The target is a WYL domain-containing protein from Paenibacillus: MSVKELEKLIGQVIEIIYEDKSGNITQRRVEVHGIKGGLLRATCLTTGGPRVFRTANILAWRQAKARYAG

The starting binder is a nanobody, numbered sequentially rather than by an antibody scheme: EVKLVESGGGLVQPGGSLRLSCAASGFTFSDYIMAWYRQTPGKQRDLVADILPDGDTYYGDSVKGRFTISRDNTKNTVYLQMNSLKPEDTAVYYCTAAPYDELAIEWLYDSWGQGTQVTVSS

Modelled complex:
Amino acid sequence: MSVKELEKLIGQVIEIIYEDKSGNITQRRVEVHGIKGGLLRATCLTTGGPRVFRTANILAWRQAKARYAG
Amino acid sequence: EVKLVESGGGLVQPGGSLRLSCAASGFTFSDYIMAWYRQTPGKQRDLVADILPDGDTYYGDSVKGRFTISRDNTKNTVYLQMNSLKPEDTAVYYCTAAPYDELAIEWLYDSWGQGTQVTVSS
């Protein structure tokens, strides 16, 4: 994912498909706070707490319309 | 057992300052993202600030320039210096820790403190 594309998402809730460093593919609904140093700074809406994601490991994303997803 | 204890809240007039502390134990503090969130009744917890293991910080827009997050890895403590306080800053402030490495099995915030009340009122 380009940093430029991700910067447009600041303040939004998105779903990301992410490859962790063990190679596991996960799906997370996150509120995007910023991008810095190759890291997406976010709140994970499943756990309610902070997370960072390596932008190079974000495989796909889509916008979500609400903070509360069903 | 992971344990987070917030302190330093209180009643303060608009324009005043407070310094919050969060003492942590039960995990390798220097490897974790530390963050402050705040919550008003009936609303979700909102990110105030976070700080990464390398000391890099992020601030919510409403507090940027007024609040400073810092950490002392030798004391296992994260701080929030709150200046130029406004009535809108009134909330319960929570400290939390989250794994920096996404290999953390649960991706759990794991622990939240009980919170410390900050009230800004004239």
């Amino acid at each position: 994912m380009s940093v430029k594309e991700l910067e447009k998402l600041i303040g939004q809730v998105i779903e990301i498909i992410y490859e962790d460093k063990s190679g596991n593919i996960t799906q997370r609904r996150v509120e995007v706070h910023g991008i810095k140093g190759g890291l997406l700074r976010a709140t994970c809406l499943t756990t309610g707490g902070p997370r960072v994601f390596r932008t190079a490991n974000i495989l796909a994303w889509r916008q979500a319309k609400a903070r509360y997803a069903g | 057992e992971v344990k987070l204890v917030e302190s330093g809240g209180g009643l303060v007039q608009p324009g005043g300052s407070l310094r919050l502390s969060c003492a942590a134990s039960g995990f390798t503090f220097s490897d974790y993202i530390m963050a402050w969130y705040r919550q008003t009744p009936g609303k979700q917890r909102d990110l105030v600030a976070d700080i990464l293991p390398d000391g890099d910080t992020y601030y919510g827009d409403s507090v940027k320039g007024r609040f400073t997050i810092s950490r002392d890895n030798t004391k296992n403590t994260v701080y929030l210096q709150m200046n130029s306080l406004k009535p809108e800053d009134t909330a319960v402030y929570y400290c939390t820790a989250a794994p920096y490495d996404e290999l953390a099995i649960e991706w759990l915030y794991d622990s939240w403190g009980q919170g410390t009340q900050v009230t800004v009122s004239s």

The site lies mostly on the target's strands. Binder residues I33, A35, Y37, T96 and A98 gather around target P50, while CDR2 faces target H33, K36 and R41. All structures and outcomes here are computed from models of the interface, not measured. Each trial makes swaps in the best design so far, called the reference.

## Trial 1: Across the CDRs

What follows from I33F and A35G in CDR1, D56G in CDR2 and Y100F in CDR3? Computed binding goes down sharply. The old residues cover target L39 and P50 through V52, and D56 forms salt bridges with target K36 and R41. The variant cannot be placed reliably, so its contacts are unknown and no single swap can be blamed.

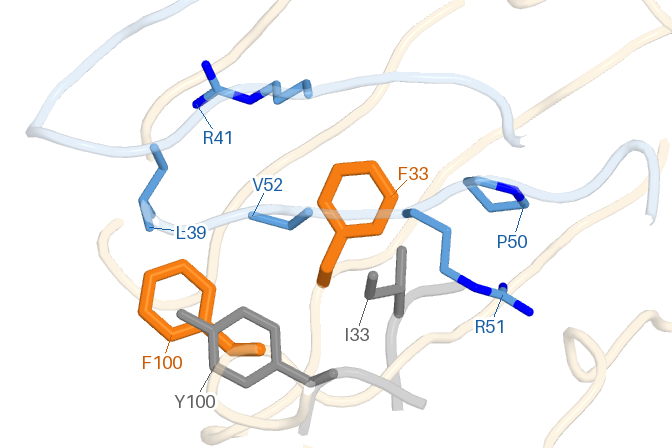
I33F and Y100F near target L39, P50 and V52, with old side chains gray, new ones orange and target residues blue. Dashes in these pictures mark polar contacts in a single prediction; only those that persist from model to model count as bonds in the text.

## Trial 2: Tryptophan to glycine

Does removing a large CDR3 side chain with W107G matter? Computed binding stays about level. Neither residue holds a lasting contact with the target, so there is probably little to lose.

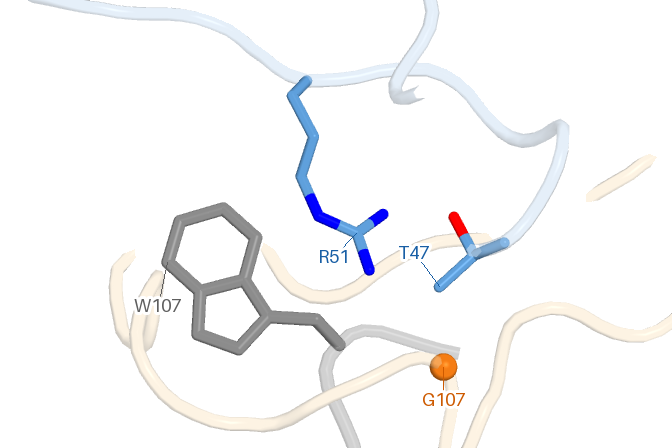
W107G with target T47 and R51.

## Trial 3: A longer side chain in CDR1

How does A35M fare? It sends computed binding down. Alanine rests against target P50, whereas methionine only grazes R41, P50 and V52, and binder Y37 loses its hydrogen bond to target T43. The longer side chain seems to disturb a close fit.

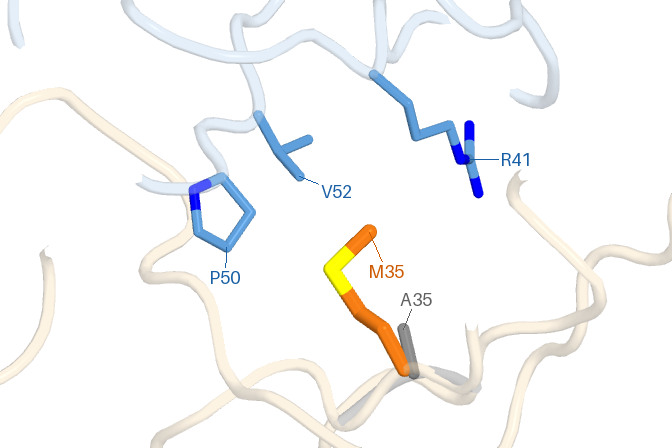
A35M beside target R41, P50 and V52.

## Trial 4: Along CDR3

What about Y100M, D101E, L103F and Y109N together? Computed binding hardly moves. M100 keeps tyrosine's contact with target V52 but not L39, while the longer E101 reaches a salt bridge with target R54. F103 and N109 only brush the surface. Gains and losses may cancel, and the starting design remains the reference.

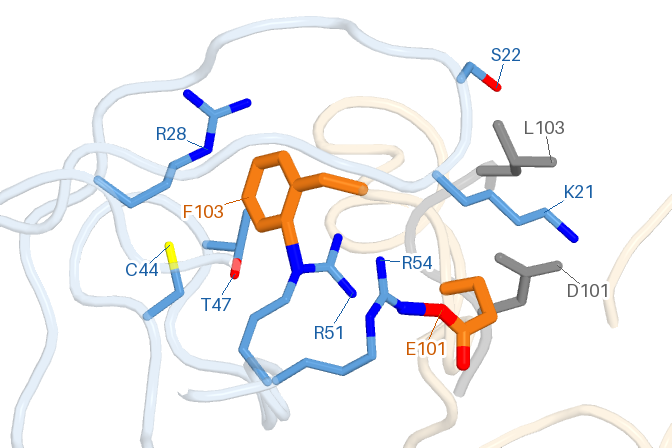
D101E and L103F among target K21, R28, R51 and R54.

## Trial 5: A hydroxyl in CDR2

What happens when Y58F removes a hydroxyl group? Computed binding goes up, and this design becomes the reference. The ring still lies against target H33, G34 and R41, but the hydrogen bond to the H33 backbone is gone. The contacts do not explain the gain; perhaps that bond fails to repay the cost of taking the hydroxyl out of water.

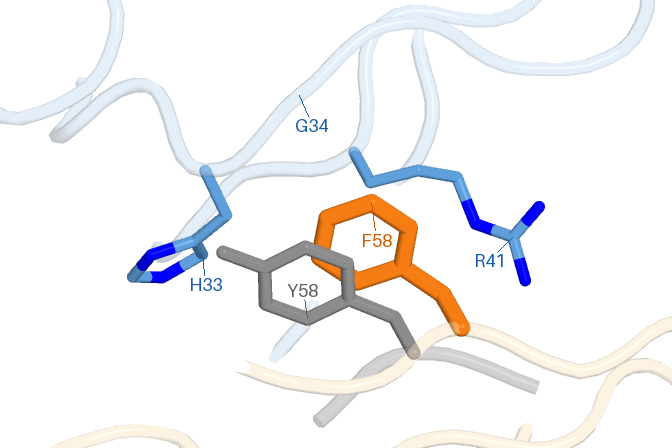
Y58F against target H33, G34 and R41.

## Trial 6: Tryptophan to aspartate

Does adding a negative charge to CDR3 with W107D make a difference? Computed binding is much the same. In the new reference, W107 leans on target T47, while aspartate merely skims T47 and R51. Binder L103 gains contact with target Y18 and binder E102 loses a salt bridge to target R54, possibly an even trade.

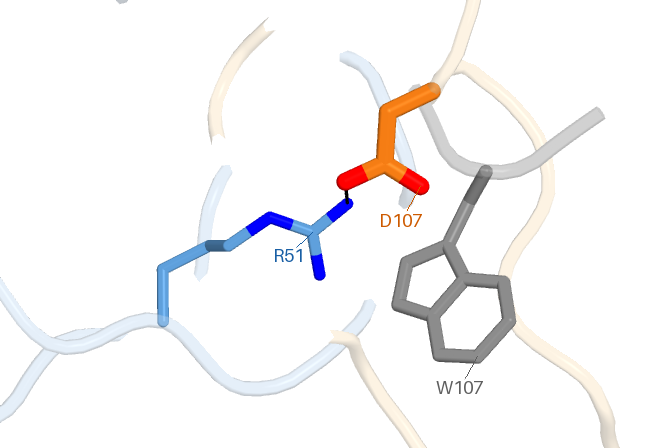
W107D near target R51.

## Trial 7: Size and charge in CDR3

Where do A98F, L103G, E106R and D110P take the design? Computed binding goes down. Yet contact spreads: F98 adds target R51 to P50, and P110 meets target T47 and G49, while position 103 stays peripheral. R106, however, puts a positive charge beside target R28. Repulsion is a plausible cause, though this trial does not isolate it.

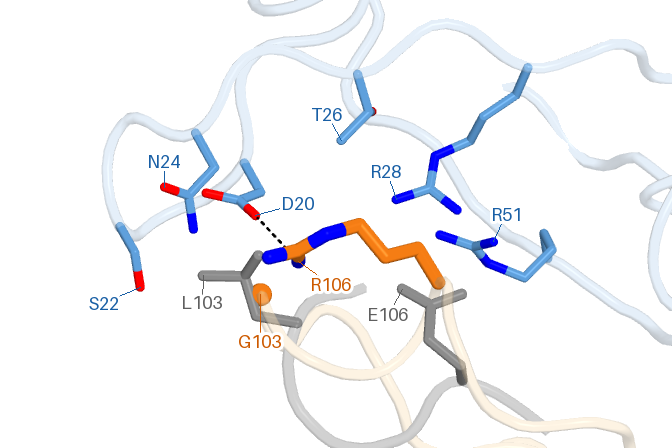
E106R and L103G near target D20, S22, T26 and R28.

## Trial 8: A methyl group in CDR3

What does A104G do alone? It leaves computed binding essentially unchanged. Alanine has no stable contact, and the more flexible glycine only brushes target D20. The swap is not kept.

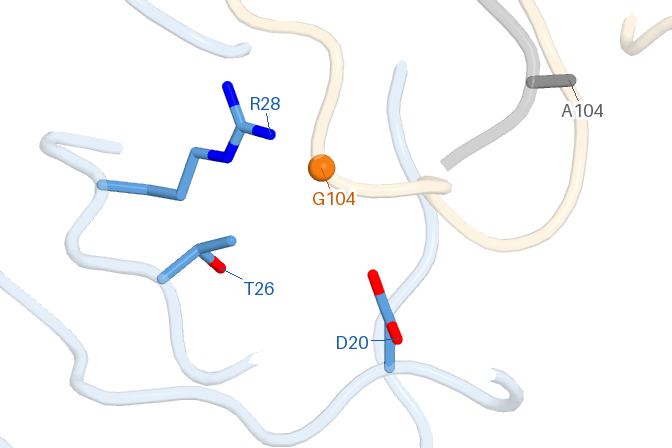
A104G with target D20, T26 and R28.

## Trial 9: The middle of CDR3

And if A104G comes with I105P, W107D and L108E? Computed binding goes up, and all four swaps join Y58F in the reference. The G104 backbone now hydrogen-bonds to target R28. P105 and E108 only graze target T47, and D107 gives up tryptophan's contact there. Neighboring binder L103 settles against target R28 and F53, its backbone bonding to R51, although binder E102 loses its salt bridge to target R54.

Glycine permits unusual backbone angles, proline restricts them, and acids complement an arginine-rich surface, so the loop may adopt a better-fitting shape. A104G and W107D each do little alone, which points to the other swaps or to the combination.

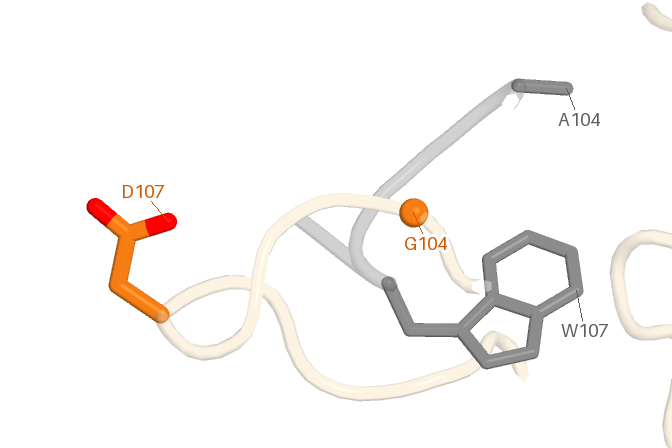
A104G and W107D, with the old binder laid onto the new pose and no target residue near enough to draw.

## Trial 10: Tyrosine to serine

What is the effect of Y109S in CDR3? Computed binding holds steady. Tyrosine rests on target T47 and serine scarcely reaches it, suggesting that this contact contributes little.

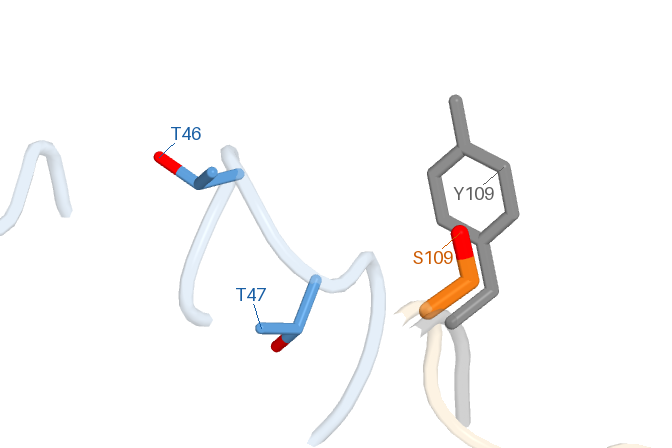
Y109S beside target T46 and T47.

## Trial 11: Leucine to methionine

How does CDR3 respond to L103M? There is little change in computed binding. Leucine's packing against target Y18, R28 and F53 and its backbone bond to R51 give way to a backbone bond to R28. Binder E106 also loses its salt bridge to R28. The contacts do not explain why these losses are tolerated.

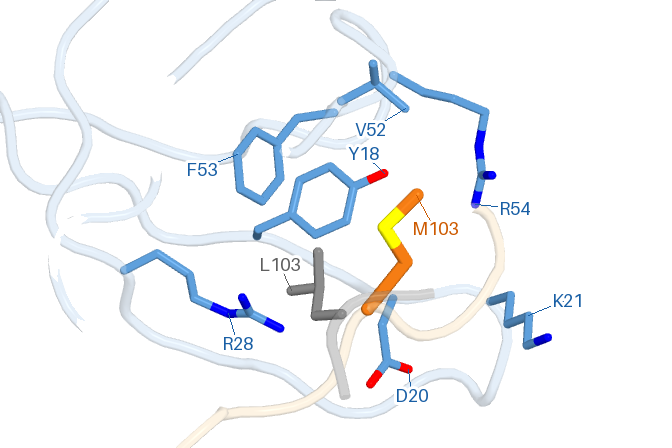
L103M among target Y18, R28 and F53.

## Trial 12: Acids and a glycine

What comes of D56Y in CDR2 with G104Q, E106L and D110S in CDR3? Computed binding goes down a long way. Y56 still touches target K36 and bonds to the G37 backbone, but cannot form aspartate's salt bridges. Positions 104 and 106 let go of target R28. In this reference, D110 hydrogen-bonds to target T47 and G49 and pairs with R51; serine keeps none of that. The combined loss of polar contacts probably accounts for the drop.

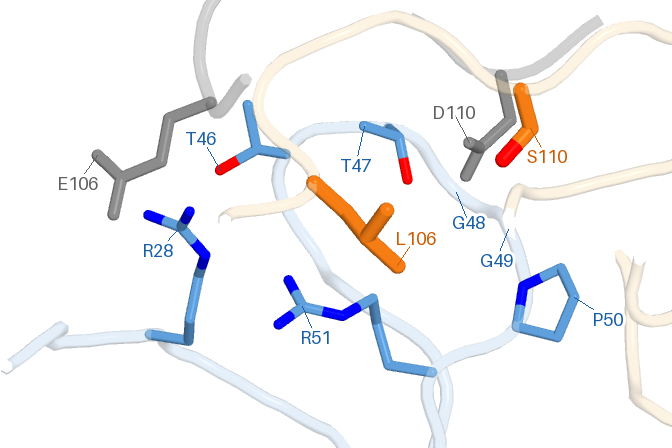
D110S and E106L near target R28, T47, G49 and R51.

## Trial 13: Aromatics and aspartates

How do F58M in CDR2 and Y100A, D101I and D110P in CDR3 play out? They bring computed binding down steeply. M58 keeps the ring's partners, but A100 leaves target V52, and I101 trades a salt bridge with target R54 for packing against L39, V52 and R54. P110 stays on target T47 and G49, yet lacks the charge and backbone NH to bond as aspartate does. Binder L103 and G104 lose their backbone bonds too, so the damage may be shared.

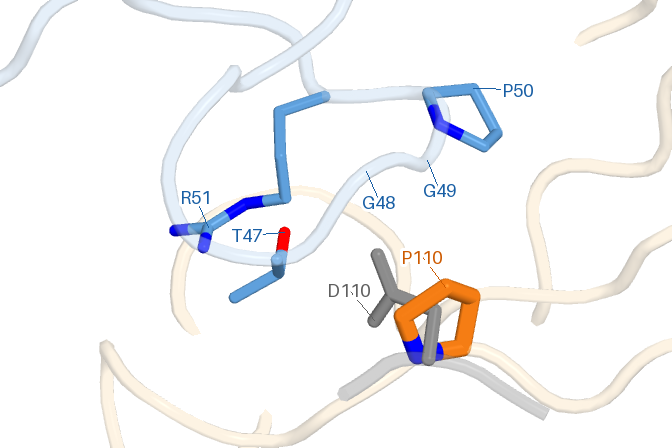
D110P beside the target stretch from T47 to R51.

## Trial 14: Acid to amide in CDR2

What if D56Q alone removes a negative charge? Computed binding remains about where it was. Glutamine gives up the salt bridges to target K36 and R41 and touches them only lightly. Those pairings appear dispensable, perhaps because binder D50 still partners R41.

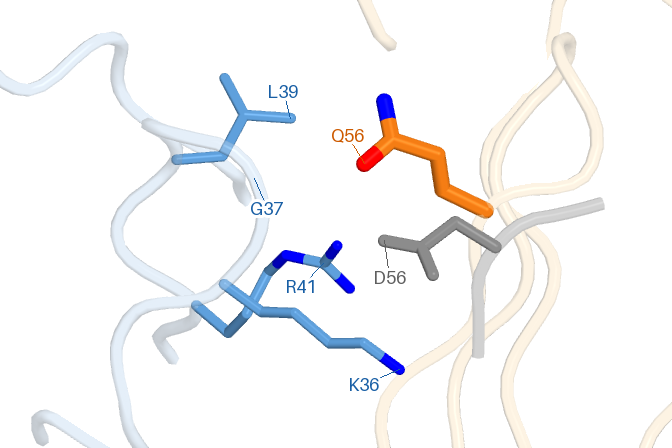
D56Q near target K36, G37, L39 and R41.

## Trial 15: Polar side chains and a proline

What do F58N in CDR2 and A98H, E106R and D110P in CDR3 produce? Computed binding goes far down. N58 bonds to the backbone of target H33 but no longer covers G34 and R41. R106 leaves target R28, and P110 forfeits aspartate's polar contacts. New hydrogen bonds, including one from H98 to target R51, apparently cannot make up for these losses.

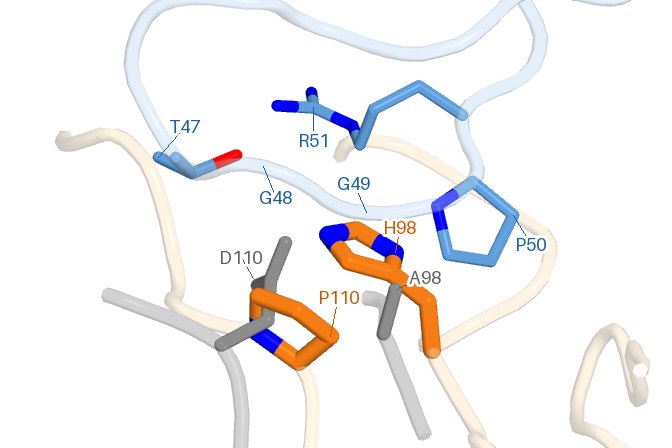
D110P and A98H around target T47, P50 and R51.

## Trial 16: Leucine to phenylalanine

How much does L52F in CDR2 change? Computed binding goes down heavily. Phenylalanine keeps leucine's contact with target R41 and adds V52, but the binder shifts: I33 loses target R51, A35 loses target P50, and T57 loses its backbone bond to target K36. The ring probably needs more room than this spot offers.

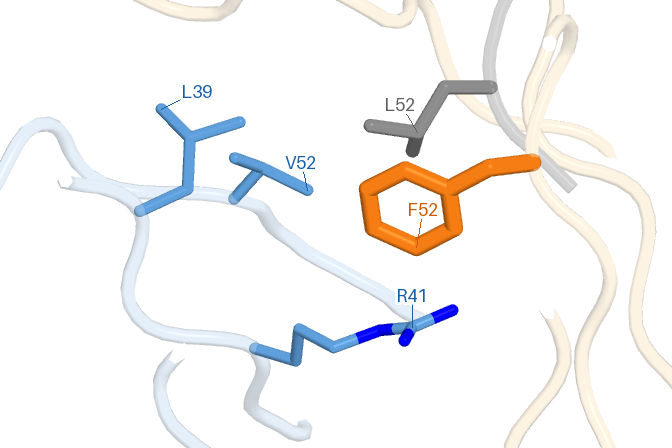
L52F beside target L39, R41 and V52.

## Trial 17: Moving charges within CDR3

What results from L103D, P105I, E108L and D110P? Computed binding comes out roughly even. The binder shifts, and D103 leaves leucine's partners for salt bridges with target K21 and R54. I105 meets target D20, and L108 meets target R51. P110 again loses aspartate's polar contacts, but binder D101 now pairs with R51, so the new arrangement may compensate.

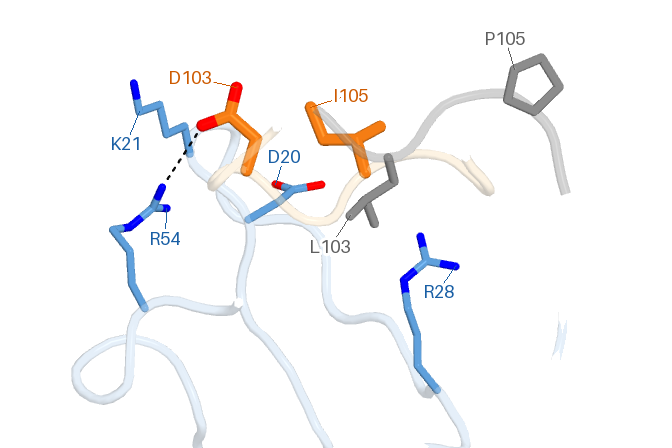
L103D and P105I near target D20, K21, R28 and R54.

## Trial 18: Prolines in CDR2 and CDR3

What happens with D50P, D56N, A98P and Y100A? Computed binding goes down greatly. In the reference, the aspartates pair with target R41, D56 also with K36, while A98 and Y100 rest on target P50 and V52. No dependable placement emerges for the variant. Prolines could distort the binder's strands, but the swaps' effects cannot be separated.

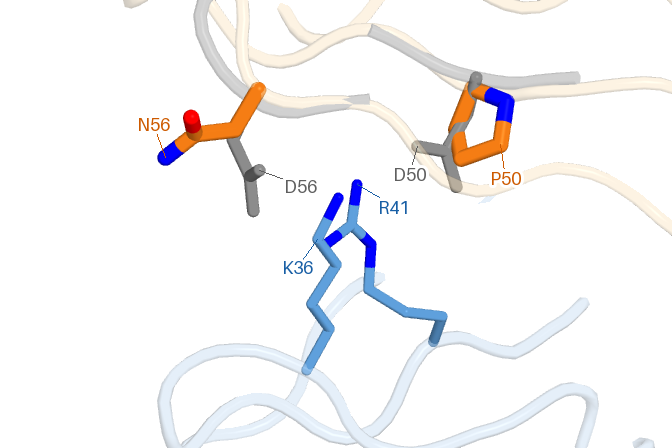
D56N and D50P near target K36 and R41, with the variant laid onto the earlier design's pose.

## The resulting design

The overall best, from trial 9, carries Y58F, A104G, I105P, W107D and L108E: EVKLVESGGGLVQPGGSLRLSCAASGFTFSDYIMAWYRQTPGKQRDLVADILPDGDTFYGDSVKGRFTISRDNTKNTVYLQMNSLKPEDTAVYYCTAAPYDELGPEDEYDSWGQGTQVTVSS

Its computed binding is up from the start, and its interface is predicted with moderate confidence.

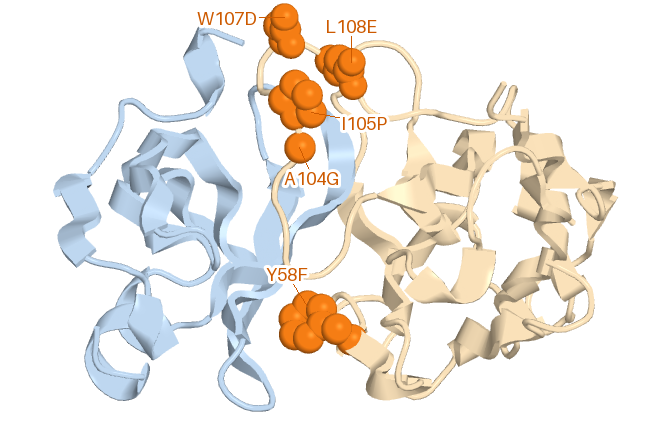
The whole final complex, with the target pale blue, the binder pale orange and side chains that differ from the start as orange spheres.

## What this target wants

The predictions favor a close fit around target P50, made by binder I33, A35, Y37, T96 and A98, with a small side chain at 35. Against target R41, they favor leucine over phenylalanine at binder position 52 and phenylalanine over tyrosine at 58. Binder D50 supplies a complementary charge, though it is never tested alone, while glutamine can stand in for D56.

In CDR3, the predictions favor an acidic loop containing G104 and P105, with backbone hydrogen bonds to target R28 and R51. Binder D101, E106 and D110 pair with target R54, R28 and R51 respectively, although other arrangements can do about as well, and positions 103, 107 and 109 tolerate change. The models argue against extra bulk at 35 or 52 and, less certainly, against arginine at 106, prolines at 50 and 98, or removing several polar contacts without replacing them.